Minibinder variants against a bacterial HTH hxlR-type domain-containing protein

The target was a bacterial HTH hxlR-type domain-containing protein.

Target sequence: MTTRKENSVNLENEQALGNDCPFIFALSLMGKRWKPAILWKMTEGFYRFGEFKREIPQISEKMLTQHLRELEADGLITRTIYPEMPPRVEYALTKLGLSLQPVLEQLNSWGKVAKKIKNNI

Starting binder: NSEFALFDDMSEEEKHRFVVKYARRFIKRQAERKGLSEEQIERILKEFDKEAAKRGSPSDFEDLSQYVNEFIEKFLKKQ

In silico complex, binder last:
């Protein structure tokens, strides 16, 4: 896994290139390092910030916040704020976000095979 | 081209089952966070499965969090 930080300039460049290629467009929405991991955990039913941080311990809180904002802005997730004290924030997949689940399952399957091959070298 | 099990290639019934599966996991996680016992979680999930079979499941994901919260609260009131 890469540790390089992602930023809004990188996303803007990917969006500029993505109109002609569906694969590049998909990467502009979900191709940053932690976005597929967050979406994967959401398909497992996780829905709270603290749960994502616990399940993906390598992500910083700043990066998790940024990625959740970007996923919401791109229409892949929703954020609901309940006015409790302190406020309760819940995240859920949209229809578009949920449509990625078969893709994420295939990526997970490939990752299992790749991990075995790499461990046996 | 019959290549991939992509969401758009699924029938409406397959899409419904996929949505129900996600909602079920979401209910389970929320029930766990609210402190429901394993027995309560099994019962609430069975009740959800009955409602899903009636086509009463949500299809509007913007409302899913509210639906699940209300579903769990109704279950708790019945005891």
């Amino acid at each position: 896994m890469t540790t390089r930080k992602e930023n809004s300039v990188n996303l803007e460049n990917e969006q500029a290139l993505g109109n002609d290629c569906p694969f590049i467009f998909a990467l502009s929405l979900m191709g940053k390092r932690w976005k597929p991991a967050i979406l994967w955990k959401m398909t497992e039913g996780f829905y709270r910030f603290g749960e994502f941080k616990r399940e993906i311990p390598q992500i910083s809180e700043k990066m998790l916040t940024q990625h959740l904002r970007e996923l919401e802005a791109d229409g892949l997730i929703t954020r609901t704020i309940y006015p409790e004290m302190p406020p309760r924030v819940e995240y859920a997949l949209t229809k578009l976000g949920l449509s990625l689940q078969p893709v994420l399952e295939q990526l997970n399957s490939w990752g299992k095979v790749a991990k075995k091959i790499k461990n046996n070298i | 081209n019959s290549e991939f099990a992509l969401f758009d290639d699924m029938s409406e019934e397959e899409k419904h089952r996929f949505v129900v599966k996600y909602a079920r996991r979401f209910i389970k996680r929320q029930a766990e966070r609210k402190g429901l016992s394993e027995e309560q979680i099994e019962r609430i999930l069975k009740e959800f499965d009955k409602e899903a079979a009636k086509r009463g499941s949500p299809s509007d994901f913007e409302d899913l969090s509210q639906y699940v919260n209300e579903f769990i609260e109704k279950f708790l009131k019945k005891q």

All structures and outcomes here reflect a computational prediction of the interface, and none was measured in the lab.

1. A5Y/S65H changed binder Ala5, which had no steady target contact, and Ser65, which hydrogen-bonded to target Tyr82 and Glu90. The predicted verdict was an impaired binder, so the starting design remained the incumbent. The variant could not be placed reliably on the target. Histidine may have been too bulky for serine's polar site, though neither change was tested alone.

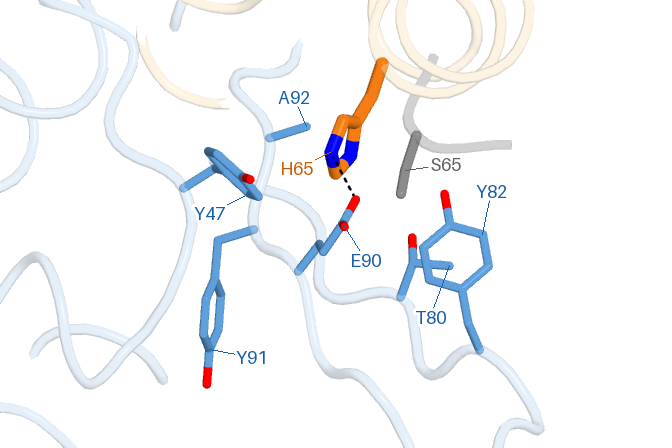
S65H near target Tyr82 and Glu90, with the old side chain gray, the new one orange and target residues blue. Here and below, any dashes link polar atoms that lie close in one sampled model; a bond that most other predictions lack is treated as absent in the text.

2. F26Y/R29I altered the binder's second helix, where Phe26 lay against target Tyr47 and Ala92, and Arg29 hydrogen-bonded to the backbone of target Glu44 while resting along Gly45, Phe46 and Tyr47. With these swapped in, the binder ended up weaker in the prediction. No clear binding mode emerged, perhaps because isoleucine lacks arginine's reach and hydrogen-bond donors.

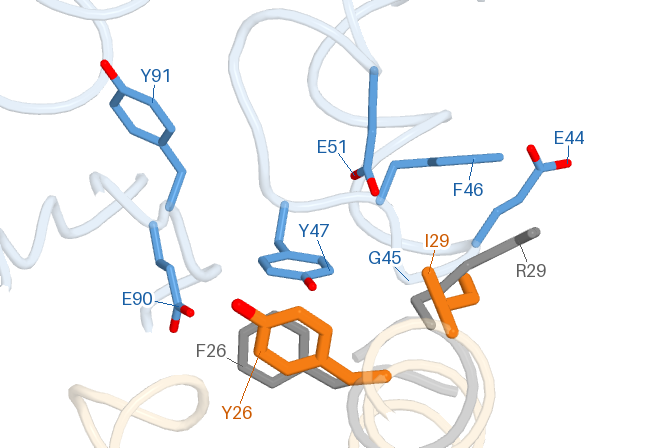
F26Y/R29I laid onto the earlier pose, near target Glu44 and Tyr47.

3. F4G/Q66V replaced binder Phe4, a loop residue without lasting target contact, and Gln66, whose backbone hydrogen-bonded to target Tyr82. Against the incumbent, it was predicted to win on binding, and both changes were carried forward. Val66 kept the backbone bond and Gly4 made no steady contact, so the contacts did not explain the gain.

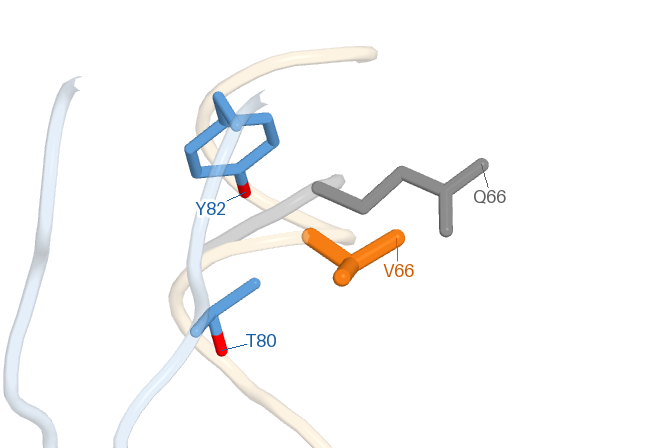
Q66V beside target Thr80 and Tyr82.

4. R29D/R33Y changed binder Arg29, bonded to the target's Glu44 backbone, and Arg33, which touched target Arg48 and formed a salt bridge with Glu51. Modelling suggested far poorer binding. The variant had no dependable placement. Aspartate may have been repelled by target Glu44, and tyrosine cannot keep a salt bridge.

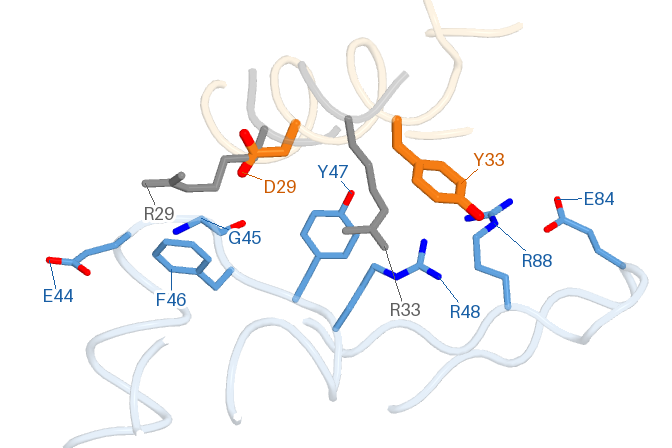
R29D/R33Y near target Glu44, Tyr47 and Arg48.

5. M10L replaced binder Met10, a loop residue touching target Pro102. Under this change, the modelled interface became neither stronger nor weaker, and Met10 stayed. Leucine made no steady contact, suggesting that this one mattered little.

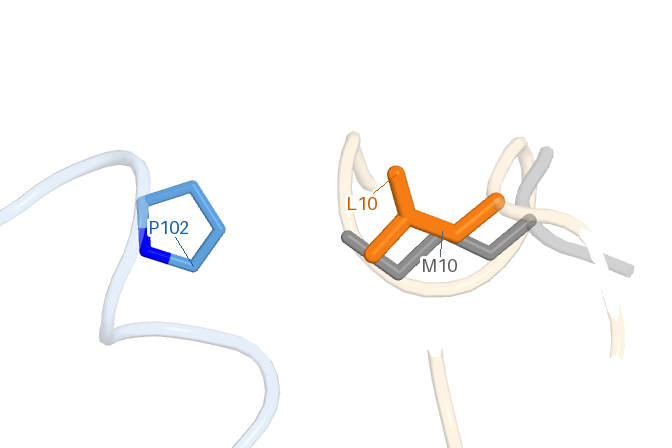
M10L near target Pro102.

6. L64N changed Leu64, in the binder's fourth helix, which only grazed target Ala92. The computed verdict was a severely impaired binder. No convincing complex formed. So slight a contact hardly explained the loss, but a hydrophobic side chain here may have supported the binder's own packing.

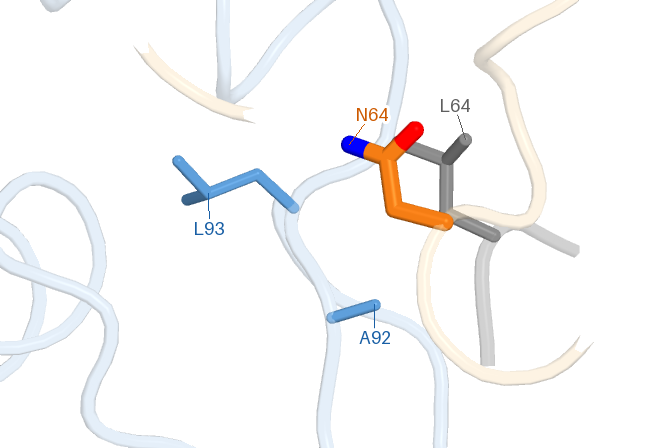
L64N beside target Ala92 and Leu93.

7. Y22Q/R29N replaced binder Tyr22, which hydrogen-bonded to the target's Leu93 backbone and nestled against Leu93 and Leu98, and binder Arg29, which lay along target Glu44 to Tyr47. The swap left a much weaker predicted binder. Its position was uncertain. Both amides can form hydrogen bonds, but probably lacked the reach and packing surface of the originals.

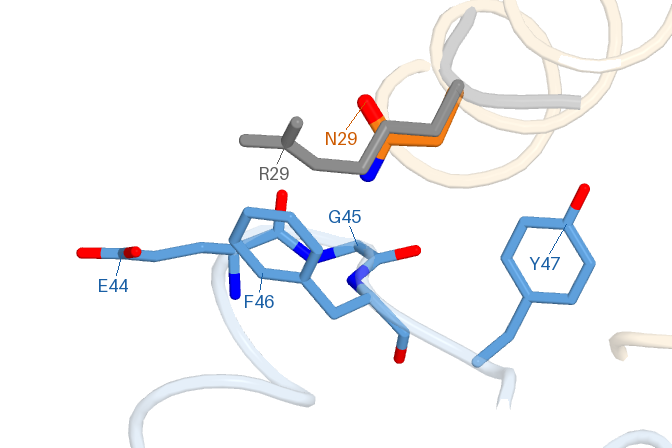
R29N laid onto the earlier pose, beside target Glu44 to Tyr47.

8. F26S/S65M changed binder Phe26, which contacted target Tyr47 and Ala92, and Ser65, partner to target Tyr82 and Glu90. Against the incumbent, it was expected to lose on binding. Ser26 only brushed target Gly45, while Met65 settled against target Tyr47 and Ala92 without serine's bonds. Binder Gln30 and Asn69 also lost hydrogen bonds, suggesting that the new packing could not repay a disrupted polar network.

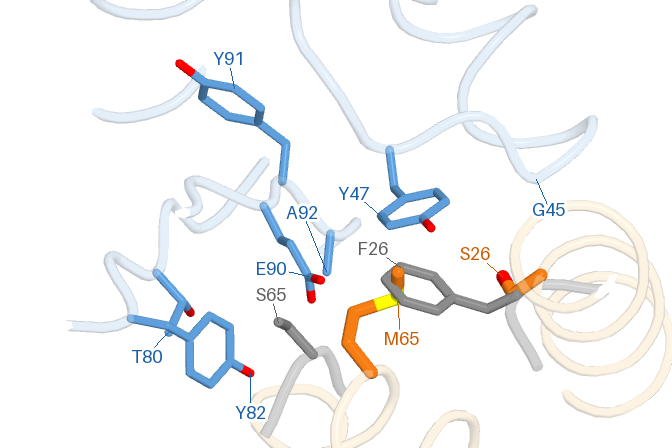
F26S/S65M among target Tyr47, Tyr82, Glu90 and Ala92.

9. Y22W/R25E altered binder Tyr22, seated on target Leu93 and Leu98, and Arg25, which hydrogen-bonded to the target's Thr43 backbone and touched Glu44. The calculation pointed to much poorer binding. It gave no trustworthy arrangement. Tryptophan lacks tyrosine's hydroxyl and glutamate would bring negative charge toward target Glu44, so either could have contributed.

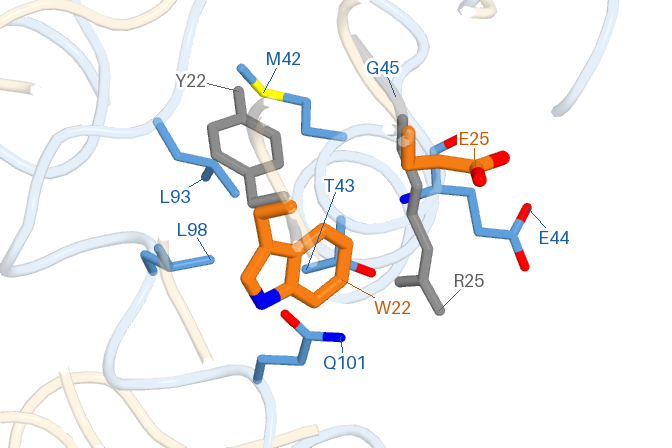
Y22W/R25E laid onto the earlier pose, near target Thr43, Glu44 and Leu93.

10. Y22I changed only binder Tyr22, with its bond to target Leu93 and contact with Leu98. Under it, the predicted interface became far weaker. The binder had no well-defined placement. Hydrophobicity alone was apparently insufficient, and the site probably needed the ring, its hydroxyl or both.

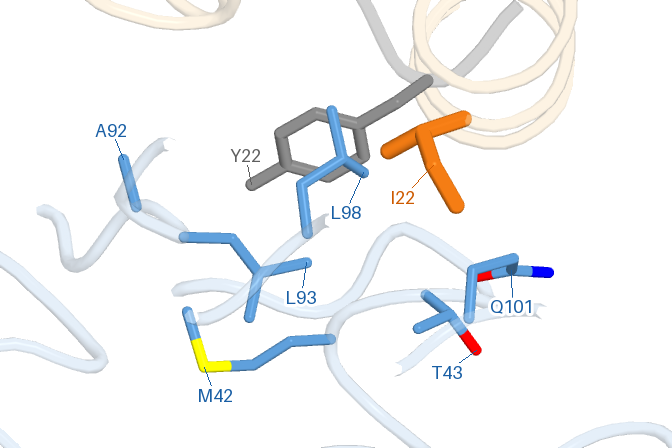
Y22I beside target Leu93 and Leu98.

11. N69D replaced binder Asn69, which hydrogen-bonded to target Tyr82, Arg88 and Glu90. The predicted verdict was a greatly impaired binder. No reliable complex emerged. Aspartate has nearly the same shape, so the likely cause was trading a hydrogen-bond donor for a negative charge beside target Glu90.

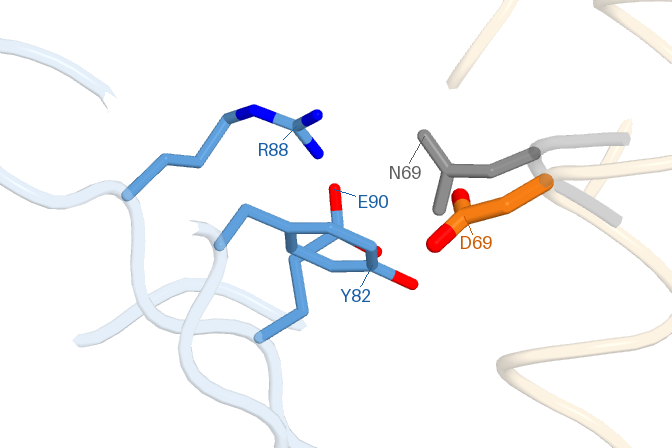
N69D laid onto the earlier pose, beside target Tyr82, Arg88 and Glu90.

12. R29F/L64I changed binder Arg29, bonded to the target's Glu44 backbone, and Leu64, which skimmed target Ala92. With both swapped in, the binder ended up far weaker in the model. Its binding mode was unresolved. As with the other Arg29 replacements, losing arginine's long reach to the backbone was a plausible cause, though isoleucine may also have hurt.

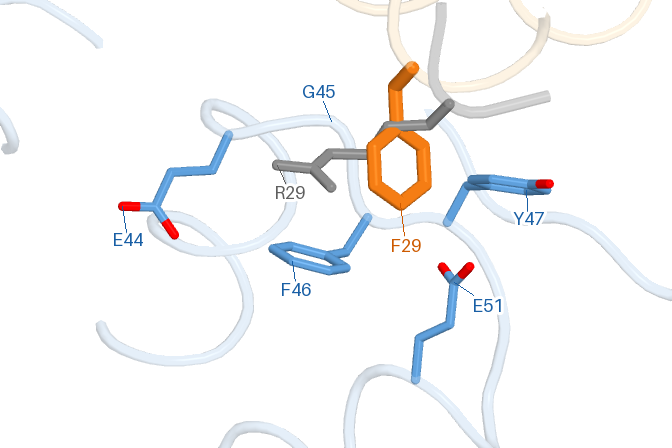
R29F near target Glu44, Phe46 and Tyr47.

13. Q30R/D63Y replaced binder Gln30, which touched target Tyr47 and hydrogen-bonded to Glu90, and Asp63, which hydrogen-bonded to target Thr80. Against the incumbent, it lost on predicted binding. Arg30 stayed on target Tyr47 and formed a salt bridge with Glu90, but Tyr63 found no steady partner. The bonds from binder Ser65 to target Glu90 and binder Asn69 to target Arg88 also disappeared, and these losses may have outweighed the bridge.

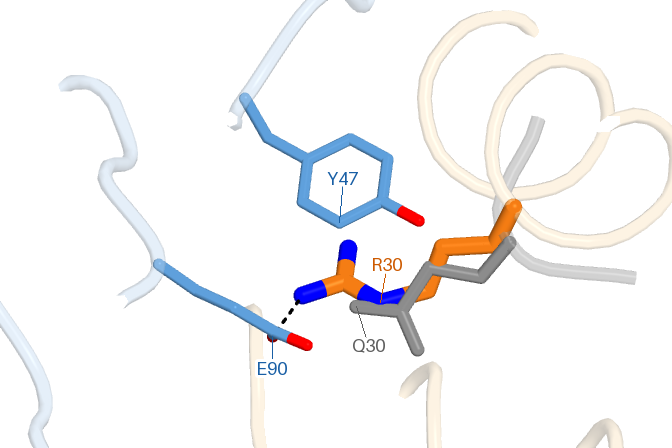
Q30R beside target Tyr47 and Glu90.

14. L64F changed binder Leu64, in marginal contact with target Ala92. Modelling suggested better binding, and the variant became the incumbent. Phe64 only brushed target Ala92 and Leu93, so direct contacts explained little. The larger ring may have filled space at the binder's surface and steadied the neighbouring residues.

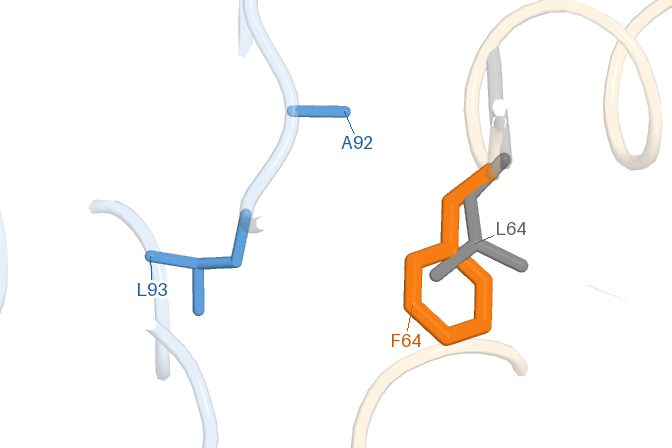
L64F beside target Ala92 and Leu93.

15. F18L replaced binder Phe18, which rested on target Gln101 and Pro102. Under this change, computed interface strength stayed about level, and it was not kept. Leu18 held both contacts, it and binder Phe64 reached target Leu98, and binder Lys21 gained a salt bridge with target Glu105. The ring seemed dispensable, but the added contacts brought no clear benefit.

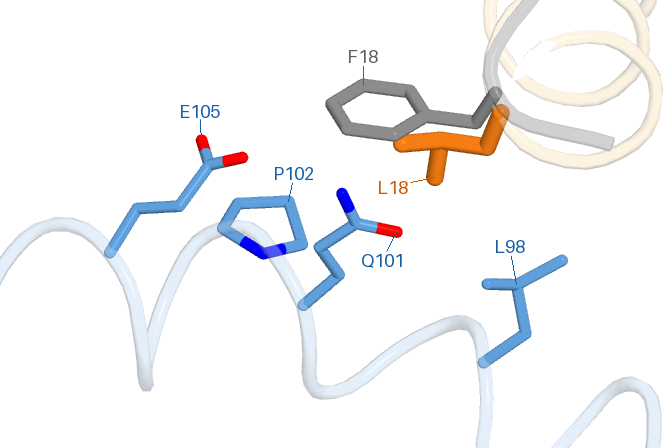
F18L near target Leu98, Gln101 and Pro102.

16. F26L/S65F changed binder Phe26, against target Tyr47 and Ala92, and Ser65, bonded to target Tyr82 and Glu90. The modelled verdict was a badly impaired binder. Leu26 met target Gly45 and Phe65 met target Ala92. Binder Phe7 and Lys21 gained contacts, but positions 30, 63 and 65 lost their hydrogen bonds. A bulky residue at 65 may have displaced this polar region.

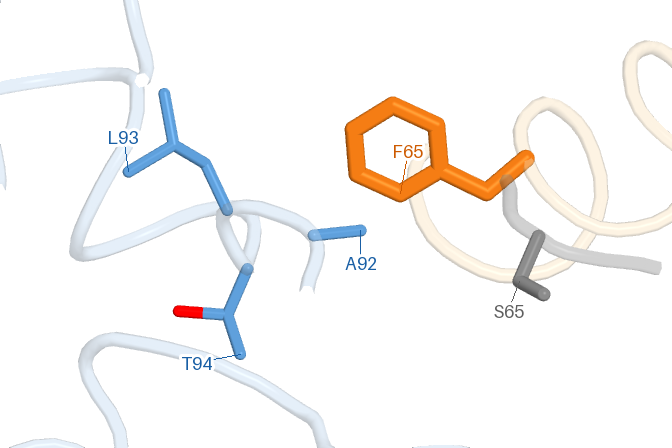
S65F near target Ala92, Leu93 and Thr94, with the old binder laid onto the new pose.

17. F18L/F26K replaced binder Phe18, on target Gln101 and Pro102, and Phe26, on target Tyr47 and Ala92. After the swap, the variant was predicted to bind much like the incumbent, which stayed. The contacts gained in variant 15 returned, and Lys26 touched only target Ala92. Binder Gln30 and Asp63 lost their hydrogen bonds, and Ser65 lost its backbone bond. Lysine's long aliphatic stem may have partly stood in for the ring.

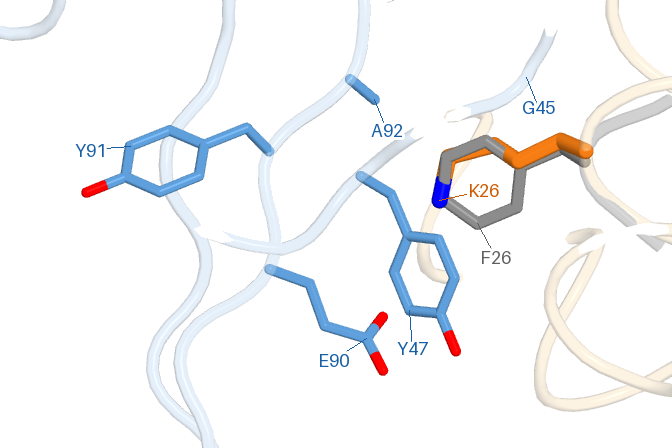
F26K near target Tyr47, Glu90 and Ala92.

18. F18I/Q30K changed binder Phe18, on target Gln101 and Pro102, and Gln30, which met target Tyr47 and Glu90. Against the incumbent, it was predicted to win on binding, and both changes were kept. Ile18 and Phe64 reached target Leu98, Phe7 reached target Lys95, and Lys21 paired with target Glu105, while Phe26 left target Ala92. Lys30 lay on target Tyr47 and formed a salt bridge with Glu90, despite the like charge of Arg88 nearby. Since F18L had made similar contacts and only tied, the bridge may have helped, but neither change was isolated.

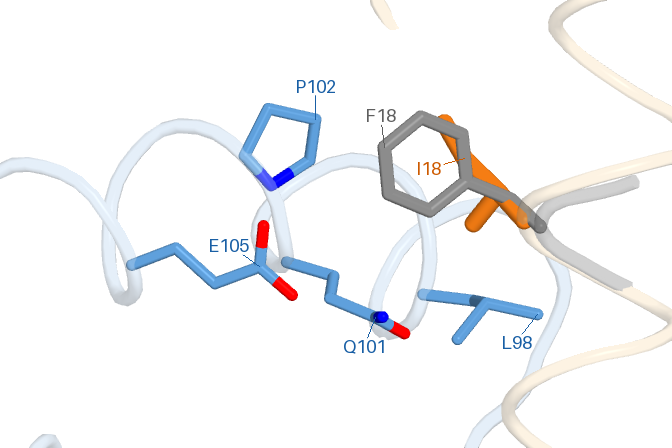
F18I near target Leu98, Gln101, Pro102 and Glu105.

19. I18L/F26V replaced binder Ile18, on target Leu98, Gln101 and Pro102, and Phe26, on target Tyr47. The prediction suggested poorer binding, and the incumbent stayed. Leu18 kept the same partners, but Val26 touched target Gly45 instead of Tyr47. Binder Arg29, Asp63 and Phe64 lost contacts with target Glu44, Thr80 and Leu98, respectively. Valine may have been too short, although I18L could have contributed.

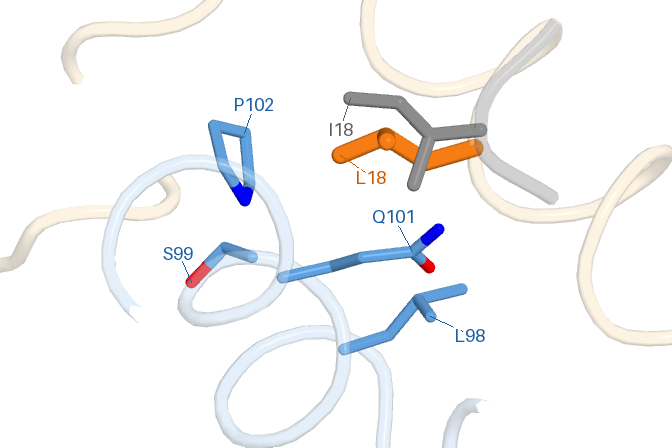
I18L beside target Leu98, Gln101 and Pro102.

The best design overall was variant 18, carrying F4G/F18I/Q30K/L64F/Q66V. It was predicted to bind far better than the starting design, with a confidently modelled interface.

Final binder: NSEGALFDDMSEEEKHRIVVKYARRFIKRKAERKGLSEEQIERILKEFDKEAAKRGSPSDFEDFSVYVNEFIEKFLKKQ

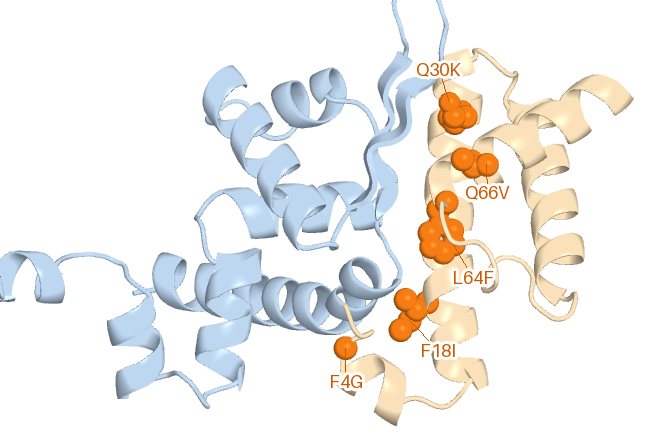
The final complex, with the target pale blue, the binder pale orange and side chains that differ from the start as orange spheres.

On the binder's second helix, the predictions favored tyrosine at 22, bonding to the target's Leu93 backbone and covering Leu98. They also favored arginines at 25 and 29, reaching the backbone of target Thr43 and Glu44, though neither was changed alone. Binder position 18 accepted aromatic or aliphatic hydrophobic residues, and isoleucine there did best alongside Lys30, which faced target Glu90. Binder position 26 suited phenylalanine and tolerated lysine in combination with F18L.

On the binder's fourth helix, the predictions favored phenylalanine at 64, and small, neutral hydrogen-bonding residues, Ser65 and Asn69, facing target Tyr82 and Glu90. They argued most directly against isoleucine at binder position 22, polar asparagine at 64 and negative charge at 69. On the evidence of paired changes only, they also disfavored bulk at 65, short side chains at 26 and replacing Arg29.